# Shaping a nanobody interface against a DUF5666 protein

The target, a DUF5666 domain-containing protein from Inquilinus (possibly a single domain of it): MAQAPVVVAQAPATTVYVPARPMLTEKSGLIDFVLTDGSGRPEGAILRDKTLIRFSPSLAAAMDPDRSRLAPGRPLVVRGTVTGGRKSPALEAVEMGTDIYSMVTLGY

The starting binder, a nanobody: QVQLVESGGGLVQAGGSLRLSCVVSGSISSNYYIGWYRQAPGKQRELVAAISSGGGTNYVDSVKGRFTISKDNAKKTVYLQMNSLKPEDTADYFCNLIDIDDLDNDVWGQGTQVTVSS

The site is mostly a surface of β-strands. On the target, hydrophobic Phe33, Val34, Leu35, Ile46 and Leu52 lie alongside charged Asp32, Lys50, Arg54 and Arg74, while loops contribute Arg48, Pro72 and the stretch from Lys87 to Pro89. Numbering is sequential along each chain and follows no antibody scheme.

The starting nanobody uses its framework as well as its three binding loops, the CDRs. In the framework, Tyr37 hydrogen-bonds to target Asp32, Leu47 rests against target Asp32, Phe33 and Pro72, and Asp61 forms a salt bridge with target Arg74. CDR1 and CDR2 cover the target strand from Phe33 to Leu35, and CDR3 reaches target Leu52 and Ser88.

Nothing here is measured in a laboratory: both the structures and the effects are computed. Each round makes one or more replacements in the running best and compares the variant with it.

## CDR3 and the edge of CDR2

Round 1 makes Asn105Leu in CDR3, which is predicted to be deleterious. The asparagine has no persistent contact with the target, yet the leucine variant cannot be placed on the site with confidence. The contacts do not explain this loss.

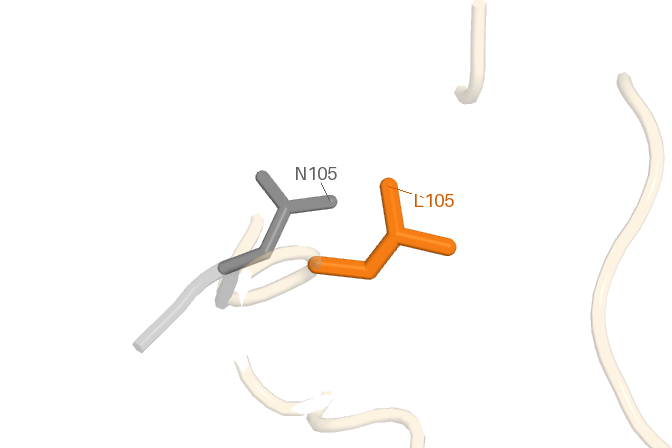
Asn105Leu overlaid on the earlier pose, with the old side chain gray and the new one orange; target residues, blue in close-ups, are too distant to appear here. In every panel, a dashed line is a polar contact in that particular model; the text goes by what most predictions agree on, which may be fewer bonds.

Round 2 tests Ile98Leu in CDR3, and the predicted effect is neutral. Isoleucine grazes target Lys50, whereas leucine grazes target Ile46. Moving the branch in the side chain seems to trade one marginal contact for another, and the replacement is not kept.

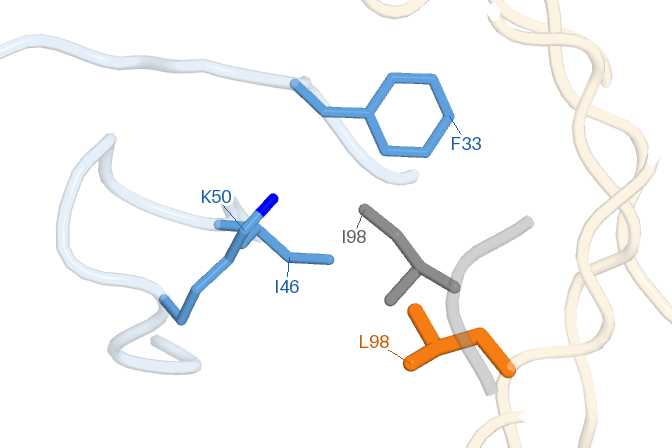
Ile98Leu with target Phe33, Ile46 and Lys50.

Round 3 combines Tyr59Phe in CDR2 with Ile100Leu in CDR3, and the variant performs about as well as the running best in silico. Binder position 59 loses a faint contact with target Pro72. Binder Ile100 brushes target Leu35, Ile46, Arg54 and Ser88, while leucine settles against target Leu52. Elsewhere, binder Asn58 stops packing against target Val34. These shifts may offset one another or simply matter little. The starting design remains the running best.

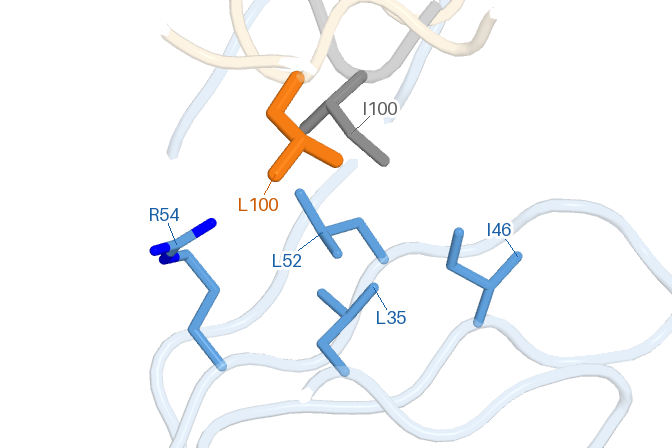
Ile100Leu with target Leu35, Ile46, Leu52 and Arg54.

## Around the target's Phe33 strand

Round 4 makes Tyr33Phe in CDR1, a predicted gain. The tyrosine lies against target Leu35, and the phenylalanine adds target Phe33 and Ile46. Removing the hydroxyl plausibly lets the ring sit more fully on this nonpolar patch. Other contacts appear too: binder Tyr37 now packs against target Asp32, and binder Tyr37 and Asn96 both hydrogen-bond to target Lys50. The benefit may therefore extend beyond the ring itself. This variant becomes the running best.

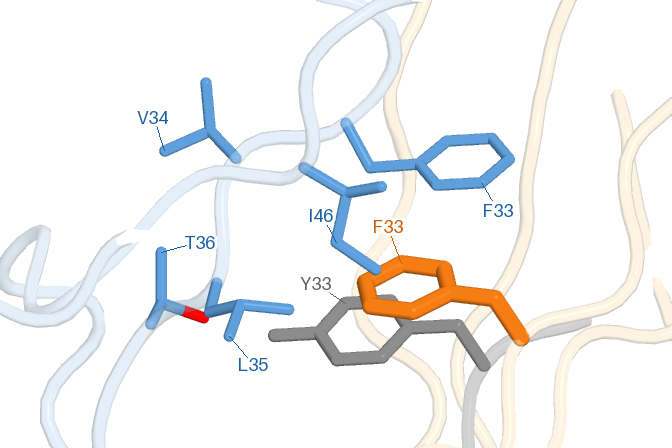
Tyr33Phe with target Phe33, Val34, Leu35, Thr36 and Ile46.

Round 5 pairs Asn58Lys in CDR2 with Asp101Tyr in CDR3, and the predicted effect is strongly negative. Binder Asn58 sits against target Phe33 and Pro72 and hydrogen-bonds to the backbone of target Val34, while binder Asp101 has a backbone hydrogen bond with target Ser88. The variant has no reliable modelled arrangement. Either the new positive charge or the bulky ring could be responsible.

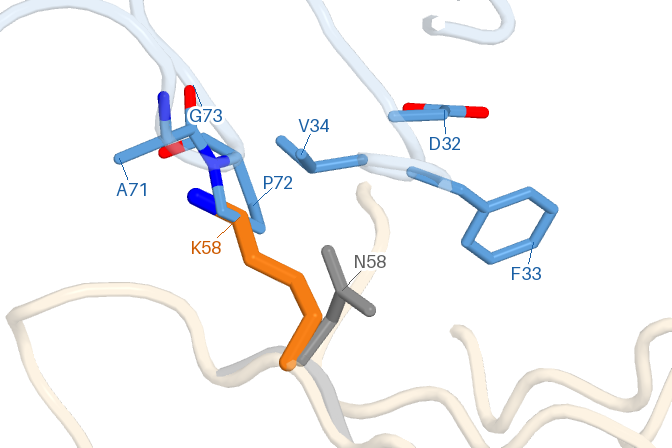
Asn58Lys overlaid on the earlier pose, near target Asp32, Phe33, Val34 and Pro72.

In round 6, the binder with Phe33Gln underperforms in silico. Glutamine still touches target Phe33 but gives up target Leu35 and Ile46. The hydrogen bonds from binder Tyr37 and Asn96 to target Lys50 disappear, as does the packing of binder Leu47 against target Asp32. A flexible polar amide appears to be a poor substitute for an aromatic ring on this patch, so phenylalanine stays.

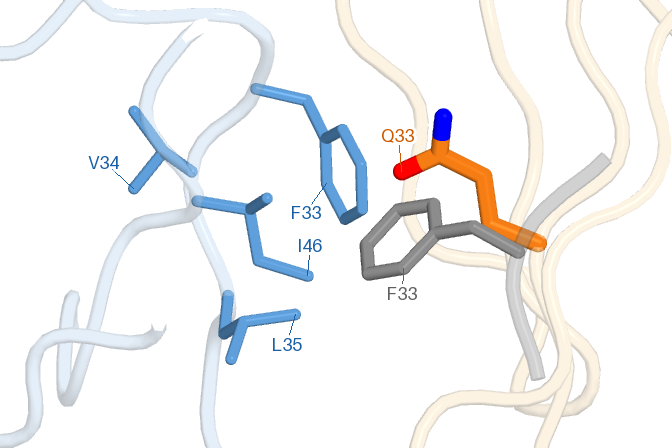
Binder Phe33Gln with target Phe33, Val34, Leu35 and Ile46.

## Target Lys50 and its surroundings

Round 7 lengthens a CDR3 side chain with Asn96Gln, and the result is a predicted loss. Binder Asn96 hydrogen-bonds to target Lys50, but with glutamine the position of the nanobody becomes uncertain. Both residues carry an amide, which suggests that reach matters here as well as chemistry.

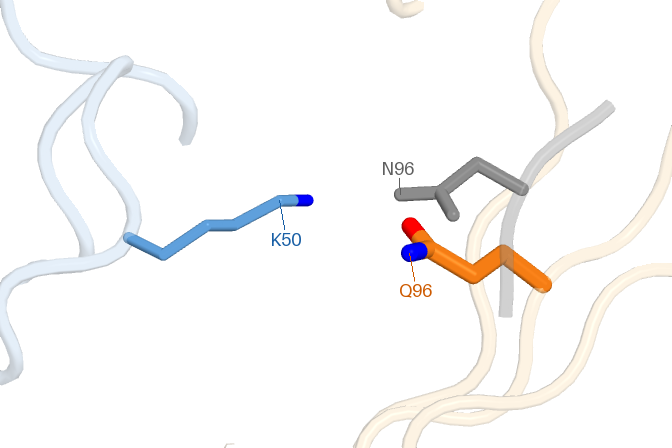
Asn96Gln beside target Lys50.

Round 8 introduces Leu103Asp and Asp106Gln in CDR3, a pair predicted to be strongly deleterious. Binder Leu103 nestles against target Leu52 and Ser88, and its backbone hydrogen-bonds to that of target Lys87. Binder Asp106 only skims target Lys50. No dependable complex emerges for the variant. Placing a carboxylate against a leucine is usually costly, but removing a negative charge near a lysine could also hurt.

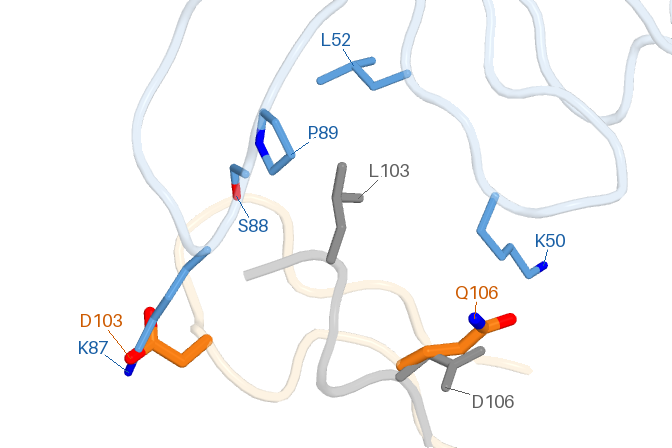
Leu103Asp and Asp106Gln overlaid on the earlier pose, with target Lys50, Leu52, Lys87, Ser88 and Pro89.

## CDR2 and CDR3 across the strands

Round 9 makes Asn58Val, a large predicted loss. The asparagine's hydrogen bond to the backbone of target Val34 and its packing against target Phe33 and Pro72 give way to an uncertain complex. Valine is short, branches close to the backbone and has no polar side-chain group, so it probably cannot engage the target strand as an amide does.

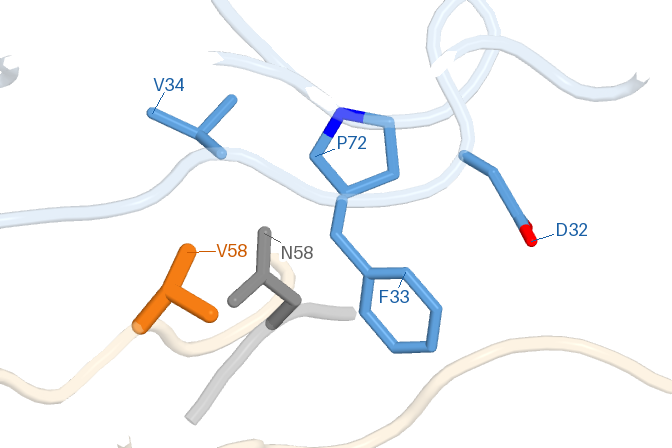
Asn58Val with target Asp32, Phe33, Val34 and Pro72.

Round 10 joins Leu103Pro with Asp104Gly, and the variant underperforms by a wide margin in silico. Binder Leu103 pairs its backbone with target Lys87, and binder Asp104 lightly touches target Arg86 and Lys87. The new contacts cannot be assigned reliably. Proline lacks a backbone NH and restricts the chain, while glycine loosens it and here removes a charge, so either could disturb the loop.

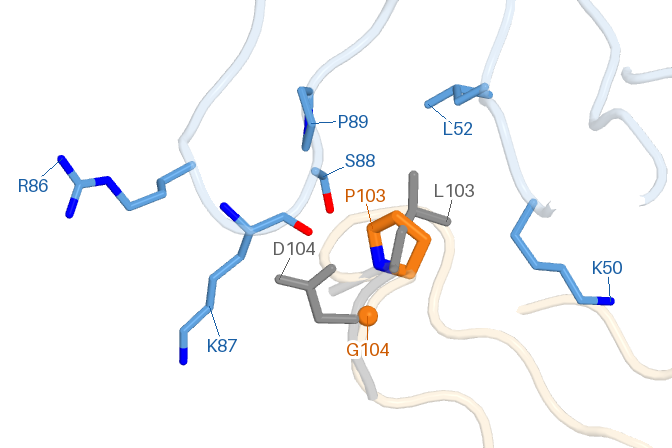
Leu103Pro and Asp104Gly overlaid on the earlier pose, with target Lys50, Leu52 and Arg86 through Pro89.

For Ile98Trp in round 11, the predicted effect is negative. In the running best, Ile98 fits against target Phe33 and Lys50, whereas the tryptophan variant finds no well-defined placement. Since leucine is tolerated in round 2, the likely problem is the size of the indole ring.

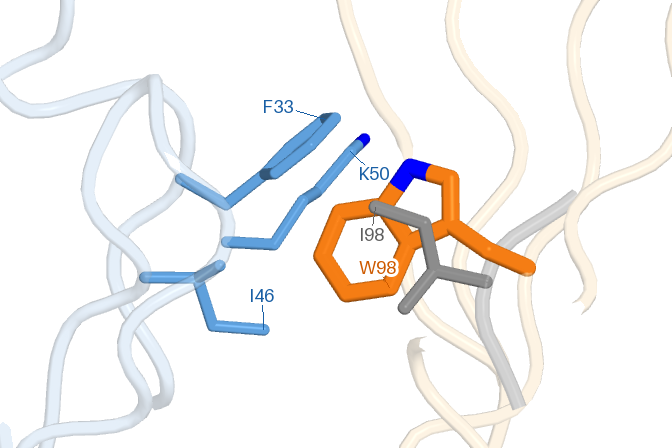
Ile98Trp with target Phe33, Ile46 and Lys50.

Round 12 makes Ala50Phe in CDR2, which is predicted to be highly deleterious. The alanine's methyl group lies directly against target Phe33, and with phenylalanine the modelled complex becomes unreliable. There is probably no room for another ring, however well its hydrophobic character matches the surface.

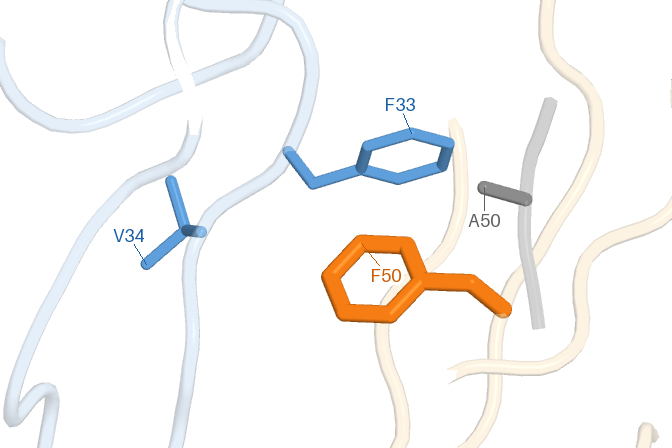
Ala50Phe with target Phe33 and Val34.

## CDR3 between target Lys50 and Ser88

Round 13 tests Asp106Tyr, and the predicted loss is large. The aspartate makes only glancing contact with target Lys50, and the variant cannot be positioned confidently. So light a contact does not account for the effect, although attraction to the lysine or a role in loop shape might.

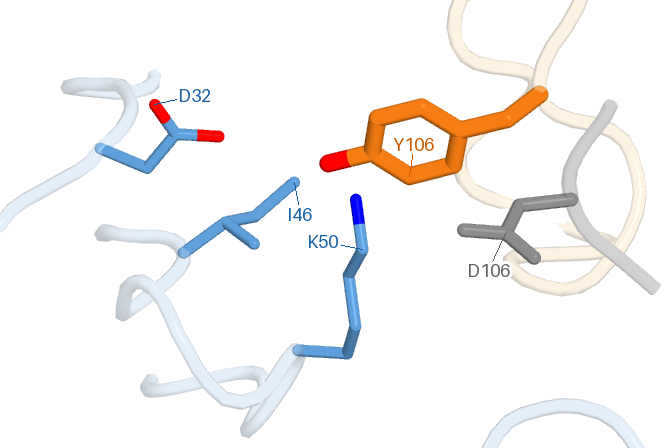
Asp106Tyr with target Asp32, Ile46 and Lys50.

With Leu103Tyr, the round 14 variant underperforms in silico. Leucine fits against target Leu52 and Ser88, while tyrosine leaves the binding arrangement in doubt. Unlike rounds 8 and 10, this round isolates binder position 103, and it suggests that an aliphatic side chain suits the spot better than a larger ring with a polar tip.

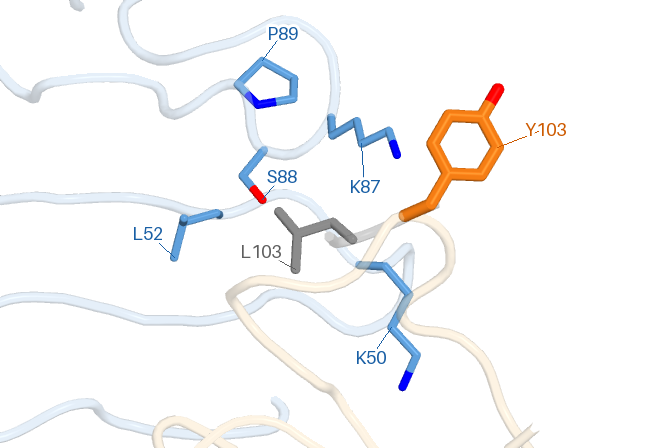
Leu103Tyr overlaid on the earlier pose, with target Lys50, Leu52, Lys87, Ser88 and Pro89.

Round 15 makes Asp102Gln, with a strongly negative predicted effect. The aspartate lies along target Lys87 and has a backbone hydrogen bond with target Ser88. The variant yields no trustworthy model of the complex. Glutamine has the same backbone atoms, so the lost charge beside the lysine or the added length is a plausible cause. The running best still carries only Tyr33Phe.

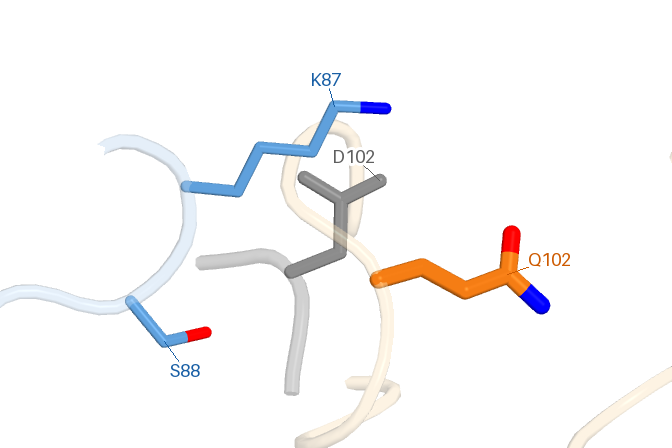
Asp102Gln overlaid on the earlier pose, with target Lys87 and Ser88.

## The target's Val34 backbone and Ile46 patch

Round 16 makes Asn58Gln, which is predicted to be strongly beneficial. Glutamine keeps the hydrogen bond to the backbone of target Val34 and the contact with target Pro72, while its other packing shifts from target Phe33 to Val34. The extra methylene may let the amide meet the strand at a better distance or angle. Neither valine nor lysine offers that amide. The same lengthening is a predicted loss at binder position 96, so even a conservative replacement depends on its surroundings. Asn58Gln joins the running best.

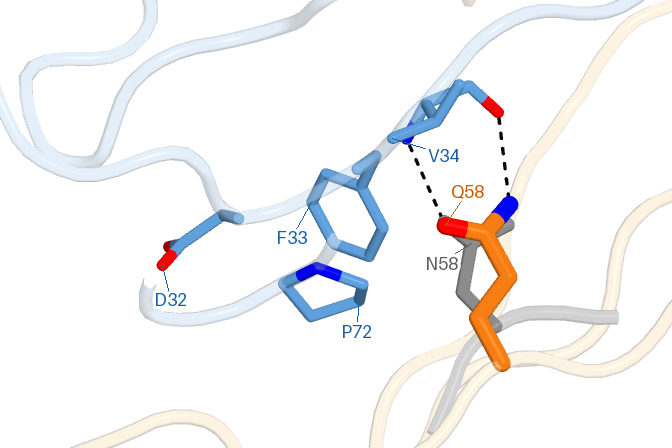
Asn58Gln with target Asp32, Phe33, Val34 and Pro72.

Round 17 combines Phe33Tyr with Ile98Leu, and the variant outperforms the running best in silico. Either ring at binder position 33 now contacts target Phe33 and Leu35. At binder position 98, packing moves from target Phe33 and Lys50 to target Ile46. Binder Gln58 gains contact with target Phe33, while binder Tyr37 and Leu47 lose it.

The pair is carried forward, although one replacement reverses round 4 and the other is neutral in round 2. Neither can take the credit alone. Their value apparently depends on context, perhaps on each other or on binder Gln58.

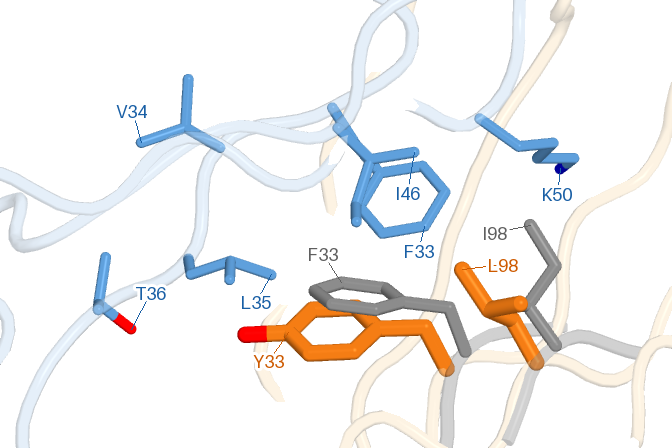
Binder Phe33Tyr and Ile98Leu with target Phe33 through Thr36, Ile46 and Lys50.

Round 18 tests Ile100Phe, a large predicted loss. Binder Ile100 now rests on target Ile46 and has a backbone hydrogen bond with target Ser88, but the phenylalanine variant has no clear fit. Leucine is tolerated here in the paired replacement of round 3, so a rigid ring may crowd a space suited to aliphatic chains. Isoleucine stays.

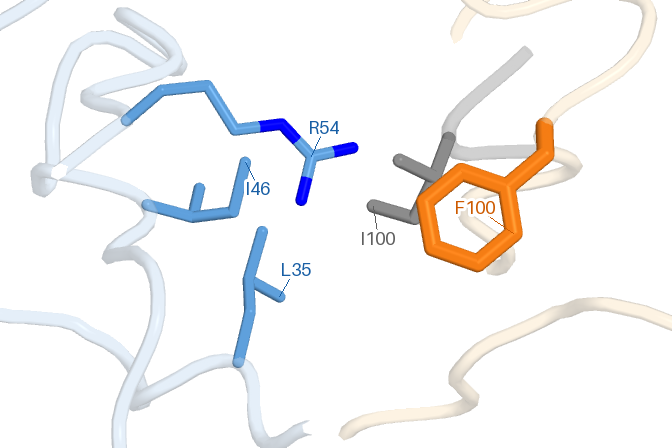
Ile100Phe overlaid on the earlier pose, with target Leu35, Ile46 and Arg54.

## The whole interface

The best design overall comes from round 17: QVQLVESGGGLVQAGGSLRLSCVVSGSISSNYYIGWYRQAPGKQRELVAAISSGGGTQYVDSVKGRFTISKDNAKKTVYLQMNSLKPEDTADYFCNLLDIDDLDNDVWGQGTQVTVSS

It greatly outperforms the start in silico, and its interface is predicted with confidence. Because binder position 33 returns to tyrosine, the only net replacements are Asn58Gln and Ile98Leu.

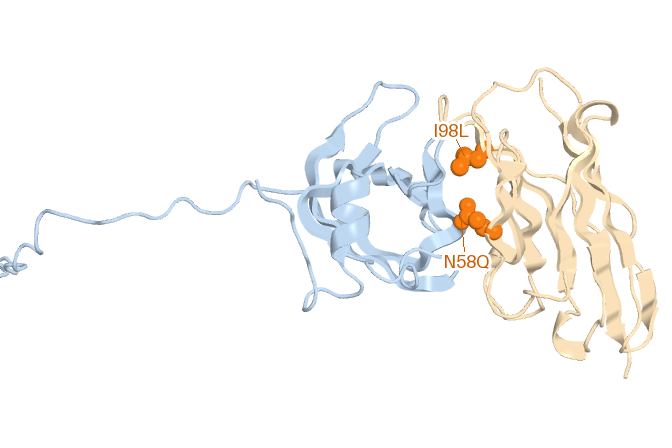
The final complex, with the target pale blue, the binder pale orange and the side chains that differ from the start as orange spheres.

Along the target's Phe33 strand, the predictions favor a binder with an aromatic ring at position 33, a small residue at 50 and glutamine at 58 to reach the backbone of target Val34. In CDR3 they favor medium-sized aliphatic side chains, with Leu98 and Ile100 against target Ile46 and Leu103 against target Leu52, supported by backbone hydrogen bonds with target Lys87 and Ser88. They also favor keeping binder Asn96 for target Lys50, along with binder Asp102, Asn105 and Asp106, whose roles are less clear.

The framework completes the modelled interface, though no round tests it. Binder Tyr37 hydrogen-bonds to target Asp32 and Lys50, binder Gln44 hydrogen-bonds to target Arg48, binder Leu47 and Val60 cover target Pro72, and binder Asp61 pairs with target Arg74.

The predictions argue against large rings at binder positions 50, 98, 100, 103 and 106, an amide in place of the ring at 33, loss of the amide at 58 and a longer amide at 96. Overall, they favor closely fitted hydrophobic side chains and polar groups of suitable reach over added bulk.